The target was a DUF971 domain-containing protein from Chloroflexota.

Target sequence: MTTDQKQTPLDIAIDLKQSEVRIKWQDGHTSVYALDFLRKNCPCALCEEERKKAEATPMYVMSPDLANALGELDPSRPAEKVGQYALQFFWTDGHRSGIYTYAYLRQLG

Starting nanobody, numbered sequentially along the chain: QVQLVESGGGLVQAGGSLRLSCAASRRLSSIYSVAWFRQAPGKEREFVAKIGWFISYTTYGDSVKGRFTISRDKGKNTVYLQMDSLKPEDTAVYYCAAREGGGRYVKPEDFDYWGQGTQVTVSS

A model of the two together, with the target as the first chain:
């Protein structure tokens, strides 16, 4: 299986009842992501910086947005594709700046 | 232009089931979501269920949650509405509708393409 096949989604499903995103990849692998996991691993600059601070300083108190992230998506507009290469998720906390490339998503699971 | 054709309507006894189909005239690649609405005589069109076309995600109206299931088959260019535990108040003309853009939309005026409808009648 080529790198392109490992990062090419054939099917993407969001199950709000189970709080999961499922992606079937062209190479046959299926990724399953809990929504709270995706929110806490948001790839935007602010979320990455918060994770770096938490890693470096165990007593660090995360920002309210990340600390209180429940992993809930907007039920009427949970996500949209970005070009041919990524997804954007619309969290109920108003956060939407993360662009989850398919490469990143495959790396996560 | 997308043309939508509903089928599967009919007469059924309360407690019974029906499956509606919405077939599209061409691939729905430009379509963000497909929804079912219904309209009983003398009432406005009511949102029933919505499914994302590229990303499979479902939304249901409160009156049908737990009883109806929306699904899609991208290869057949078709959306389905499985209706279980039917009640007389589910009697209506059911319409399939599609919207090109994304966003938070469950109102009839937000949908760009409409089928002509299929009648569902639930007898007591």
């Amino acid at each position: 299986m080529t790198t392109d096949q490992k990062q090419t989604p054939l099917d993407i499903a969001i199950d709000l009842k189970q709080s999961e995103v499922r992606i079937k990849w062209q190479d046959g692998h299926t990724s399953v992501y809990a929504l709270d996991f995706l929110r806490k691993n948001c790839p935007c600059a602010l979320c990455e910086e918060e994770r770096k601070k938490a890693e470096a300083t165990p007593m660090y108190v995360m920002s309210p947005d990340l600390a209180n992230a429940l992993g809930e998506l907007d039920p009427s507009r949970p996500a949209e594709k970005v070009g041919q290469y990524a997804l954007q998720f619309f969290w109920t906390d108003g956060h939407r700046s993360g662009i989850y490339t398919y490469a990143y998503l495959r790396q996560l699971g | 232009q997308v043309q939508l054709v509903e089928s599967g309507g009919g007469l059924v006894q309360a407690g019974g089931s029906l499956r509606l189909s919405c077939a599209a005239s061409r691939r729905l690649s430009s379509i963000y979501s497909v929804a079912w609405f219904r309209q009983a005589p003398g009432k406005e069109r009511e949102f029933v269920a919505k499914i994302g076309w590229f990303i499979s995600y479902t939304t249901y109206g409160d009156s049908v949650k737990g009883r109806f299931t929306i699904s899609r088959d991208k290869g057949k260019n078709t959306v389905y509405l499985q209706m279980d535990s039917l009640k007389p108040e589910d009697t209506a003309v059911y319409y399939c509708a599609a919207r090109e853009g994304g966003g938070r939309y469950v109102k009839p005026e937000d949908f760009d393409y409409w089928g002509q409808g299929t009648q569902v009648t639930v007898s007591s």

Every structure and every effect on binding described here came from computation, not from experiment.

## Mutant 1: I55T/Y57P/G102N

The first mutant, I55T/Y57P/G102N, scored below the starting design, which remained the incumbent. In the binder's CDR2, Ile55 had nestled among target residues Ile12, Ile14, Ala79, Glu80 and Leu87, while Tyr57 rested on target Pro78. Gly102, in CDR3, had only grazed target Arg77 and Glu80. The mutant could not be placed reliably on the target. Lost hydrophobic packing was a plausible cause, but no single replacement could be blamed.

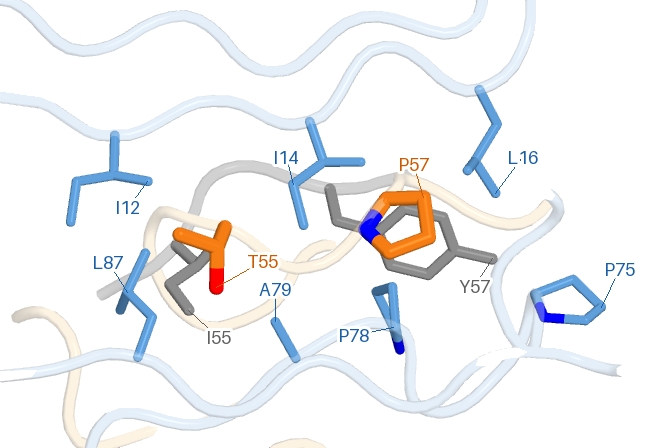
I55T/Y57P laid onto the earlier pose near target Ile12, Ile14 and Pro78, with old side chains gray, new ones orange and target residues blue. Only one of the repeated predictions is pictured each time, with dashes for its possible hydrogen bonds; some don't hold up in repeat predictions, and the text doesn't count them.

## Mutant 2: Y57K/G103A/R104P

Y57K/G103A/R104P was inferior by the score. It removed the binder's aromatic ring from target Pro78 and altered CDR3, where the Gly103 backbone had hydrogen-bonded to target Glu80, and Arg104 had formed a salt bridge with target Asp74 while touching Ser76. No dependable binding arrangement emerged, so the roles of the new residues stayed unknown.

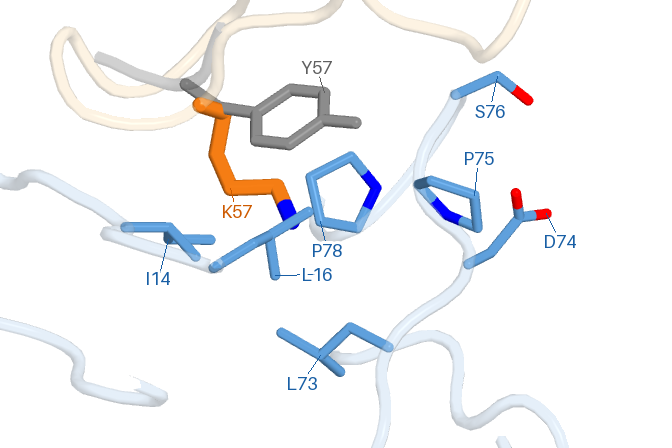
Y57K superimposed on the earlier pose, near target Pro75, Ser76 and Pro78.

## Mutant 3: S56T

On its own, S56T scored below the incumbent. Binder Ser56 had paired its backbone with those of target Ile12 and Ile14, as neighboring strands do in a sheet, and had leaned against Ala13. With threonine, the binder's placement became uncertain. Threonine adds only a methyl group and usually suits strands, so the contacts did not explain this result.

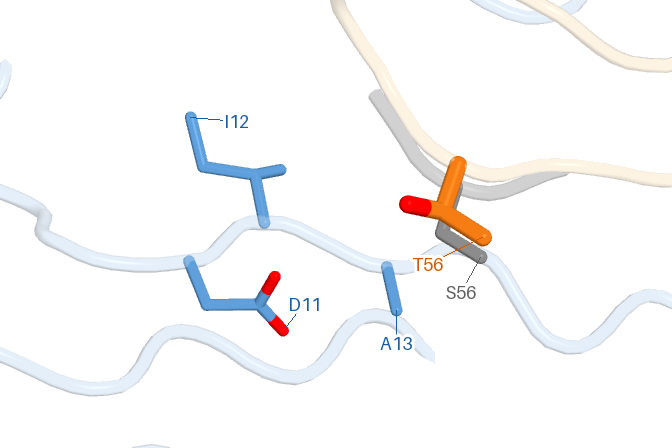
S56T beside target Asp11, Ile12 and Ala13.

## Mutant 4: G103E/R104P

G103E/R104P was superior by the score and became the incumbent. Binder Pro104 gave up arginine's salt bridge to target Asp74 and lay against Ser76 and Arg77. Binder Glu103 made no lasting contact, losing glycine's bond to target Glu80, but the neighboring Gly102 backbone gained a hydrogen bond to target Arg77. Proline may have stiffened CDR3 in a useful shape, although its effect was not isolated. Its presence here suggested that R104P alone had not doomed the second mutant.

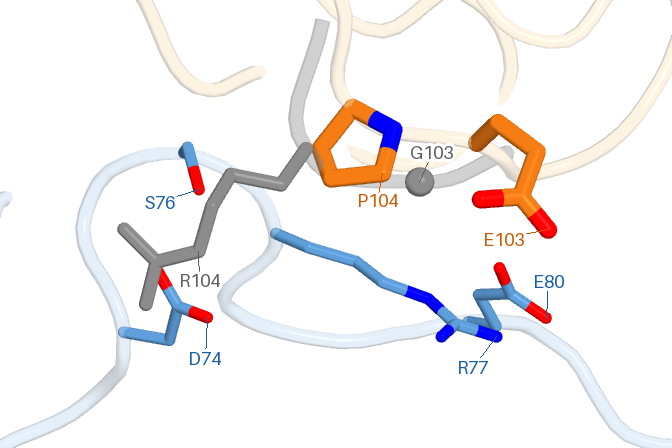
G103E/R104P with target Asp74, Ser76, Arg77 and Glu80.

## Mutant 5: I55A/Y57H

With I55A/Y57H, the design scored far below the new incumbent. Alanine offered much less surface than binder Ile55 to the hydrophobic patch around target Ile12, Ile14 and Leu87, and histidine offered target Pro78 a smaller, more polar ring than Tyr57. The model found no convincing complex, consistent with the weakening of either contact or both.

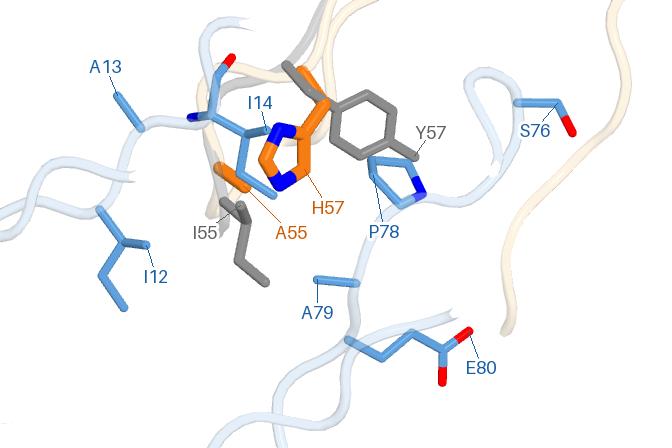
I55A/Y57H laid onto the earlier pose, near target Ile12, Ile14 and Pro78.

## Mutant 6: S29A/I55F

S29A/I55F proved far inferior by the score. Ser29, in CDR1, had only brushed target Lys81, so suspicion fell mainly on the well-packed binder Ile55. The mutant had no reliable pose to inspect. Still, smaller, more polar and now bulkier residues at position 55 had all appeared in losing mutants, suggesting that the patch favored isoleucine's shape as well as its hydrophobicity.

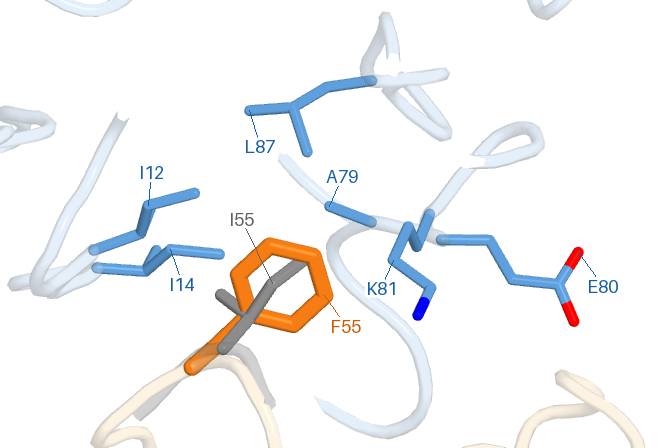
I55F among target Ile12, Ile14, Ala79 and Leu87.

## Mutant 7: F54Y/S56E

The CDR2 pair F54Y/S56E scored below the incumbent. Binder Tyr54 preserved phenylalanine's packing against target Ile12 and Lys81 and added a hydrogen bond to the target's Tyr102. Binder Glu56 kept the backbone pairing but brought a negative charge close to target Asp11. That repulsion may have outweighed the new bond, though the tyrosine could have carried a cost of its own.

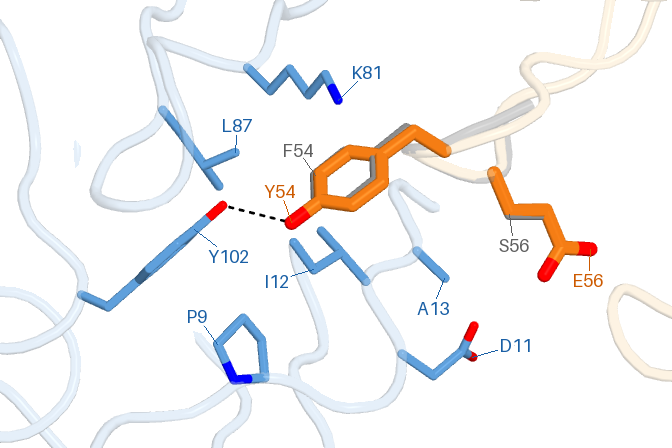
F54Y/S56E with target Asp11, Ile12, Lys81 and Tyr102.

## Mutant 8: R99D/V106Y

R99D/V106Y scored above the incumbent, and both CDR3 replacements were carried forward. Binder Val106 had made no persistent contact, whereas the larger tyrosine reached target Ser76. Position 99 had no steady hold on the target with either residue. The added packing was the visible gain, but reversing a charge might also have helped, by making CDR3 more hospitable to the target's positive Arg77.

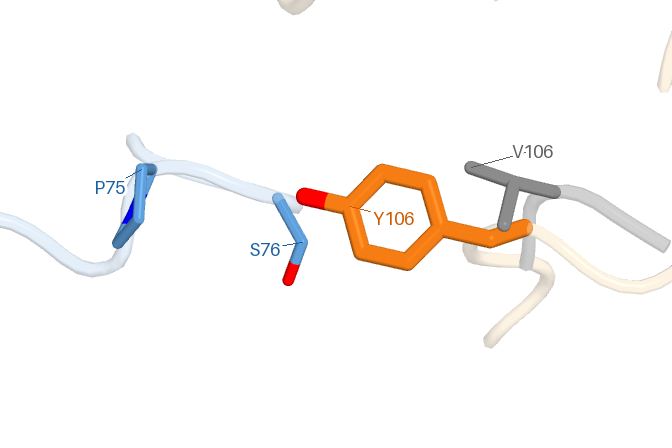
V106Y beside target Pro75 and Ser76.

## Mutant 9: I31N/P104R

By the score, I31N/P104R was inferior. In this incumbent, neither binder Ile31 nor Pro104 touched the target consistently, and restoring arginine did not restore its original salt bridge. In CDR1, the new Asn31 just skimmed target Glu80 and Lys81. Binder Ser30 gained contact with that lysine, while binder Tyr32 lost its packing against the glutamate, possibly a poor exchange.

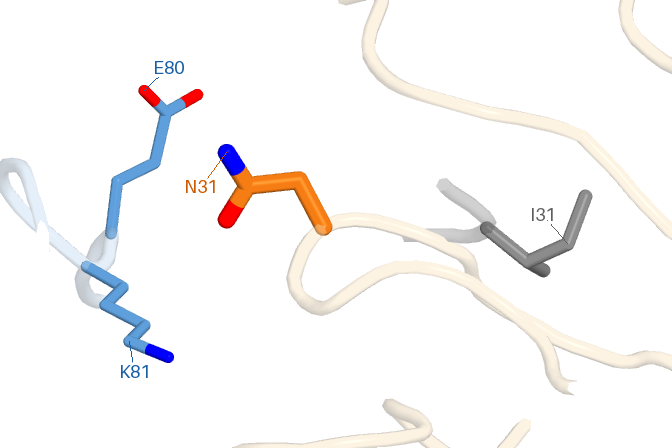
I31N near target Glu80 and Lys81, with the old binder laid onto the new pose.

## Mutant 10: I31N

I31N alone also scored below the incumbent. Binder Asn31 now packed against target Glu80, and again the binder's Ser30 met target Lys81 as its Tyr32 left Glu80. This isolated the asparagine as unfavorable in this background, perhaps because a small polar side chain, making no hydrogen bond to the target, was a weak substitute for the aromatic contact.

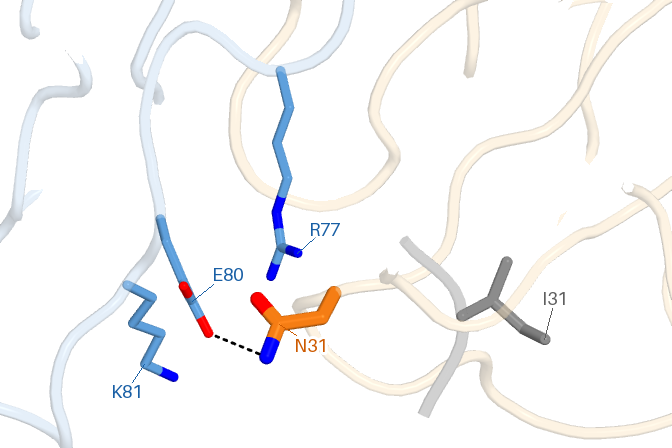
I31N near target Arg77, Glu80 and Lys81, with the old binder superimposed on the new pose.

## Mutant 11: Y32S/Y57P

Y32S/Y57P scored far below the incumbent. It stripped away two binder rings, Tyr32 from target Glu80 and Tyr57 from target Pro78, and left no trustworthy pose. Proline might also have distorted the backbone beside binder residue 56, which paired with the target strand, but the two replacements could not be judged separately.

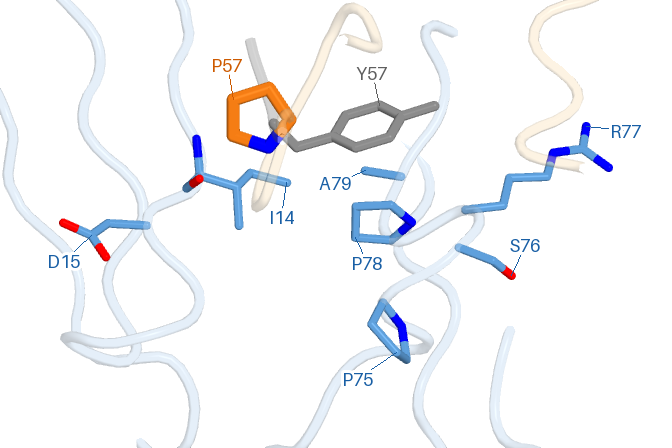
Y57P laid onto the earlier pose, near target Ile14, Arg77 and Pro78.

## Mutant 12: S29Y/S56K

S29Y/S56K scored about level with the incumbent and was not adopted. Binder Tyr29, like serine, scarcely reached target Lys81. Binder Lys56 retained the backbone bonds to target Ile12 and Ile14 and the packing against Ala13, although the salt bridge from framework Arg72 to target Asp11 disappeared. Position 56 seemed able to accommodate a long side chain, probably because its hydrogen bonds came from the backbone.

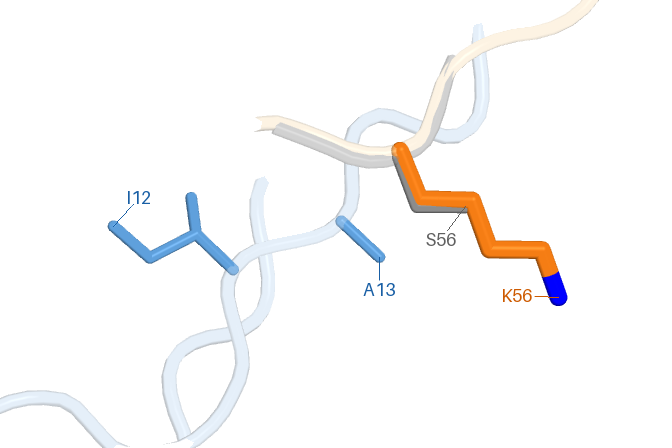
S56K beside target Ile12 and Ala13.

## Mutant 13: I31N/E103G/Y105V

The triple replacement I31N/E103G/Y105V was superior by the score and took over as incumbent. Binder Glu103 had hardly touched target Arg77, but the restored glycine made backbone hydrogen bonds to both Arg77 and Glu80. Binder Val105 traded tyrosine's packing against Arg77 for a backbone bond to target Ser76. This time, binder Asn31 bonded through its backbone to Arg77, packed against Glu80 and Lys81, and hydrogen-bonded to the target backbone at Lys81.

Elsewhere, binder Ser33 gained a bond to target Arg77, and binder Ser30 met Lys81. In exchange, the binder's Tyr32, Ile55 and Arg72 lost their respective contacts with target Glu80, Leu87 and Asp11, and its Lys50 came near the like charge of Arg77. Since I31N had lost alone, the CDR3 replacements appeared either to make it useful or to outweigh its cost.

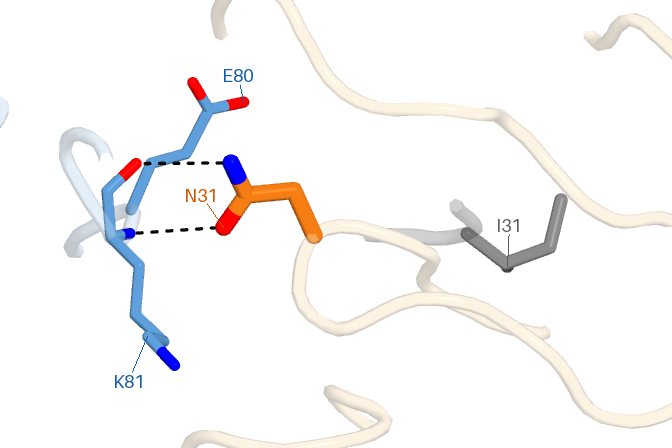
I31N beside target Glu80 and Lys81, with the old binder laid onto the new pose.

## Mutant 14: F54P

The single replacement F54P was far inferior by the score. Binder Phe54 had touched both target Ile12 and Lys81, whereas proline reached only the lysine. The binder's Ser30 also left Lys81, and its Tyr106 lost a hydrogen bond to target Asp74. Extra packing by binder Lys50 and Ile55 did not compensate. The likely costs were the uncovering of hydrophobic Ile12 and proline's constraint on the CDR2 backbone.

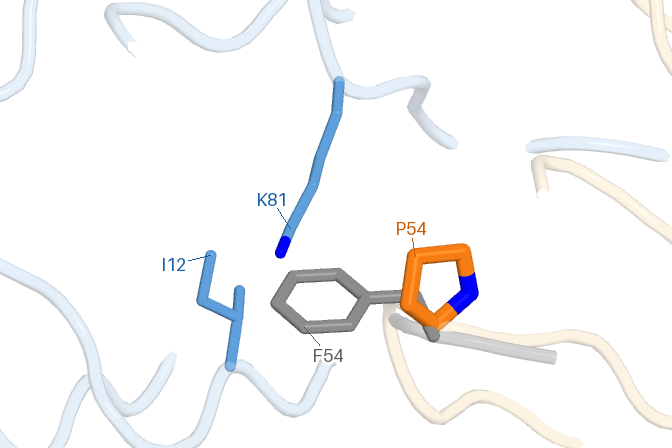
F54P with target Ile12 and Lys81.

## Mutant 15: Y57E/Y106W

Y57E/Y106W scored far below the incumbent. Binder Tyr57 had lain against target Arg77 and Pro78, while binder Tyr106 had hydrogen-bonded to target Asp74 and packed against it and Ser76. Glutamate removed the first ring, and tryptophan enlarged the second while dropping its hydroxyl. As with every mutant lacking Tyr57, no credible complex was predicted, which implicated that residue even though it was never replaced alone.

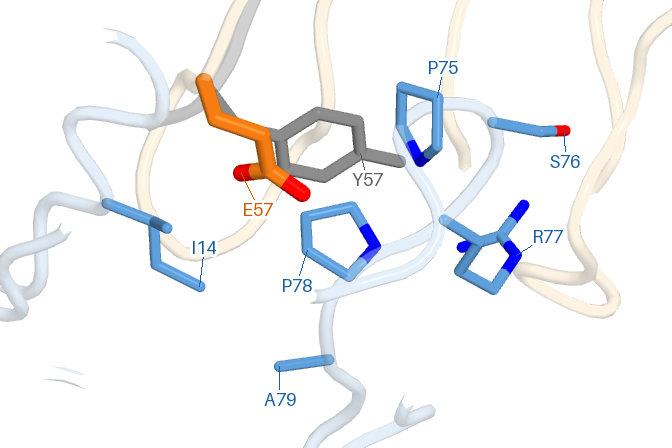
Y57E superimposed on the earlier pose, near target Ser76, Arg77 and Pro78.

## Mutant 16: S56T/E100R

S56T/E100R scored above the incumbent and replaced it. Binder Thr56 kept serine's backbone pairing and its contact with target Ala13, while position 100 in CDR3 made no stable contact before or after. Binder Tyr57 gained a hydrogen bond to target Arg77, and binder Tyr106 slipped off target Ser76. Because S56T had hurt the starting design, either the remodeled interface now accommodated it or E100R compensated indirectly. The contacts did not settle which.

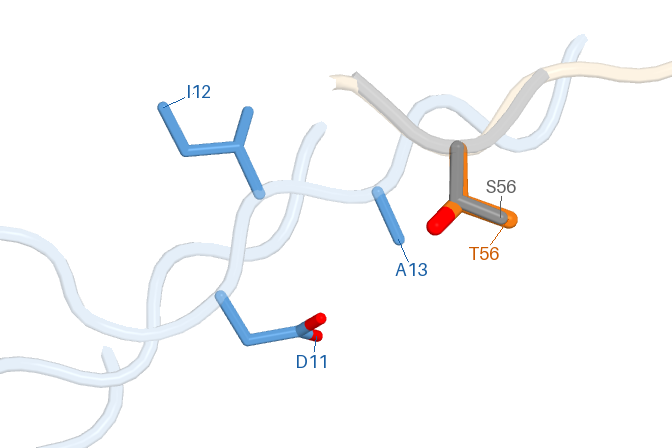
S56T alongside target Asp11, Ile12 and Ala13.

## Mutant 17: F111Y

F111Y was superior by the score and was kept. Neither ring at this CDR3 position made sustained contact with the target. Elsewhere, binder Lys50 gained a hydrogen bond and packing with target Ser76, binder Thr59 settled against target Pro75, and binder Tyr57 lost its bond to Arg77. The added hydroxyl presumably acted within the nanobody, adjusting how CDR2 met the target loop.

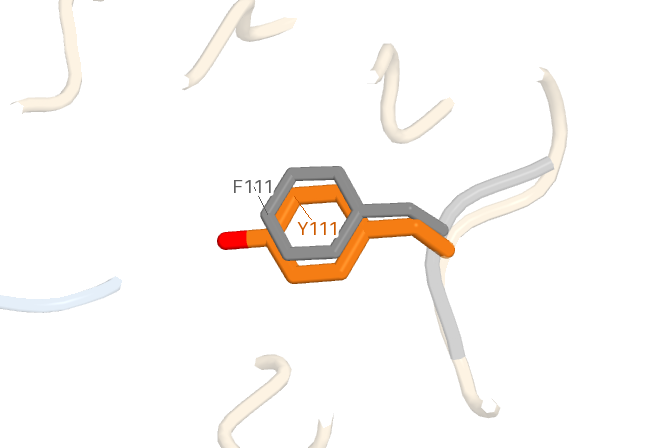
F111Y, with no target residue close enough to be drawn.

## The resulting design

That mutant was the best overall, scoring far above the start with a confidently predicted interface. It carried I31N/S56T/R99D/E100R/R104P/Y105V/V106Y/F111Y, with position 103 back at glycine.

Final sequence: QVQLVESGGGLVQAGGSLRLSCAASRRLSSNYSVAWFRQAPGKEREFVAKIGWFITYTTYGDSVKGRFTISRDKGKNTVYLQMDSLKPEDTAVYYCAADRGGGPVYKPEDYDYWGQGTQVTVSS

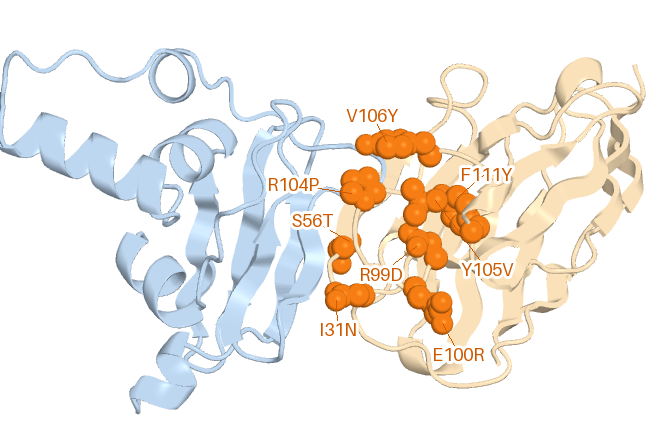
The whole final complex, with the target pale blue, the binder pale orange and side chains that differ from the start as orange spheres.

The predictions favored a binder anchored through CDR2. That meant an aromatic Phe54 over target Ile12 and Lys81, a branched, hydrophobic Ile55 against target Ile12, Ile14 and Ala79, and the Tyr57 ring on target Arg77 and Pro78. Binder position 56 supplied backbone pairing with the target strand, accepting serine, threonine or lysine in suitable backgrounds.

They also favored surrounding the target's Arg77 and its loop. In the final model, that arginine made hydrogen bonds with binder Asn31, Ser33 and the flexible Gly103, and a salt bridge with the acidic Asp99. Binder Pro104 packed against target Asp74, Arg77, Phe90 and Arg96, while the binder's Lys50, Thr59, Val105 and Tyr106 added hydrogen bonds along the loop.

The predictions disfavored proline at binder positions 54 and 57, mutants that resized Ile55 or removed Tyr57 and, more tentatively, a negative charge beside target Asp11. Asn31 and Thr56 were favored only in combination with other replacements, so their predicted value depended on the rest of the binder.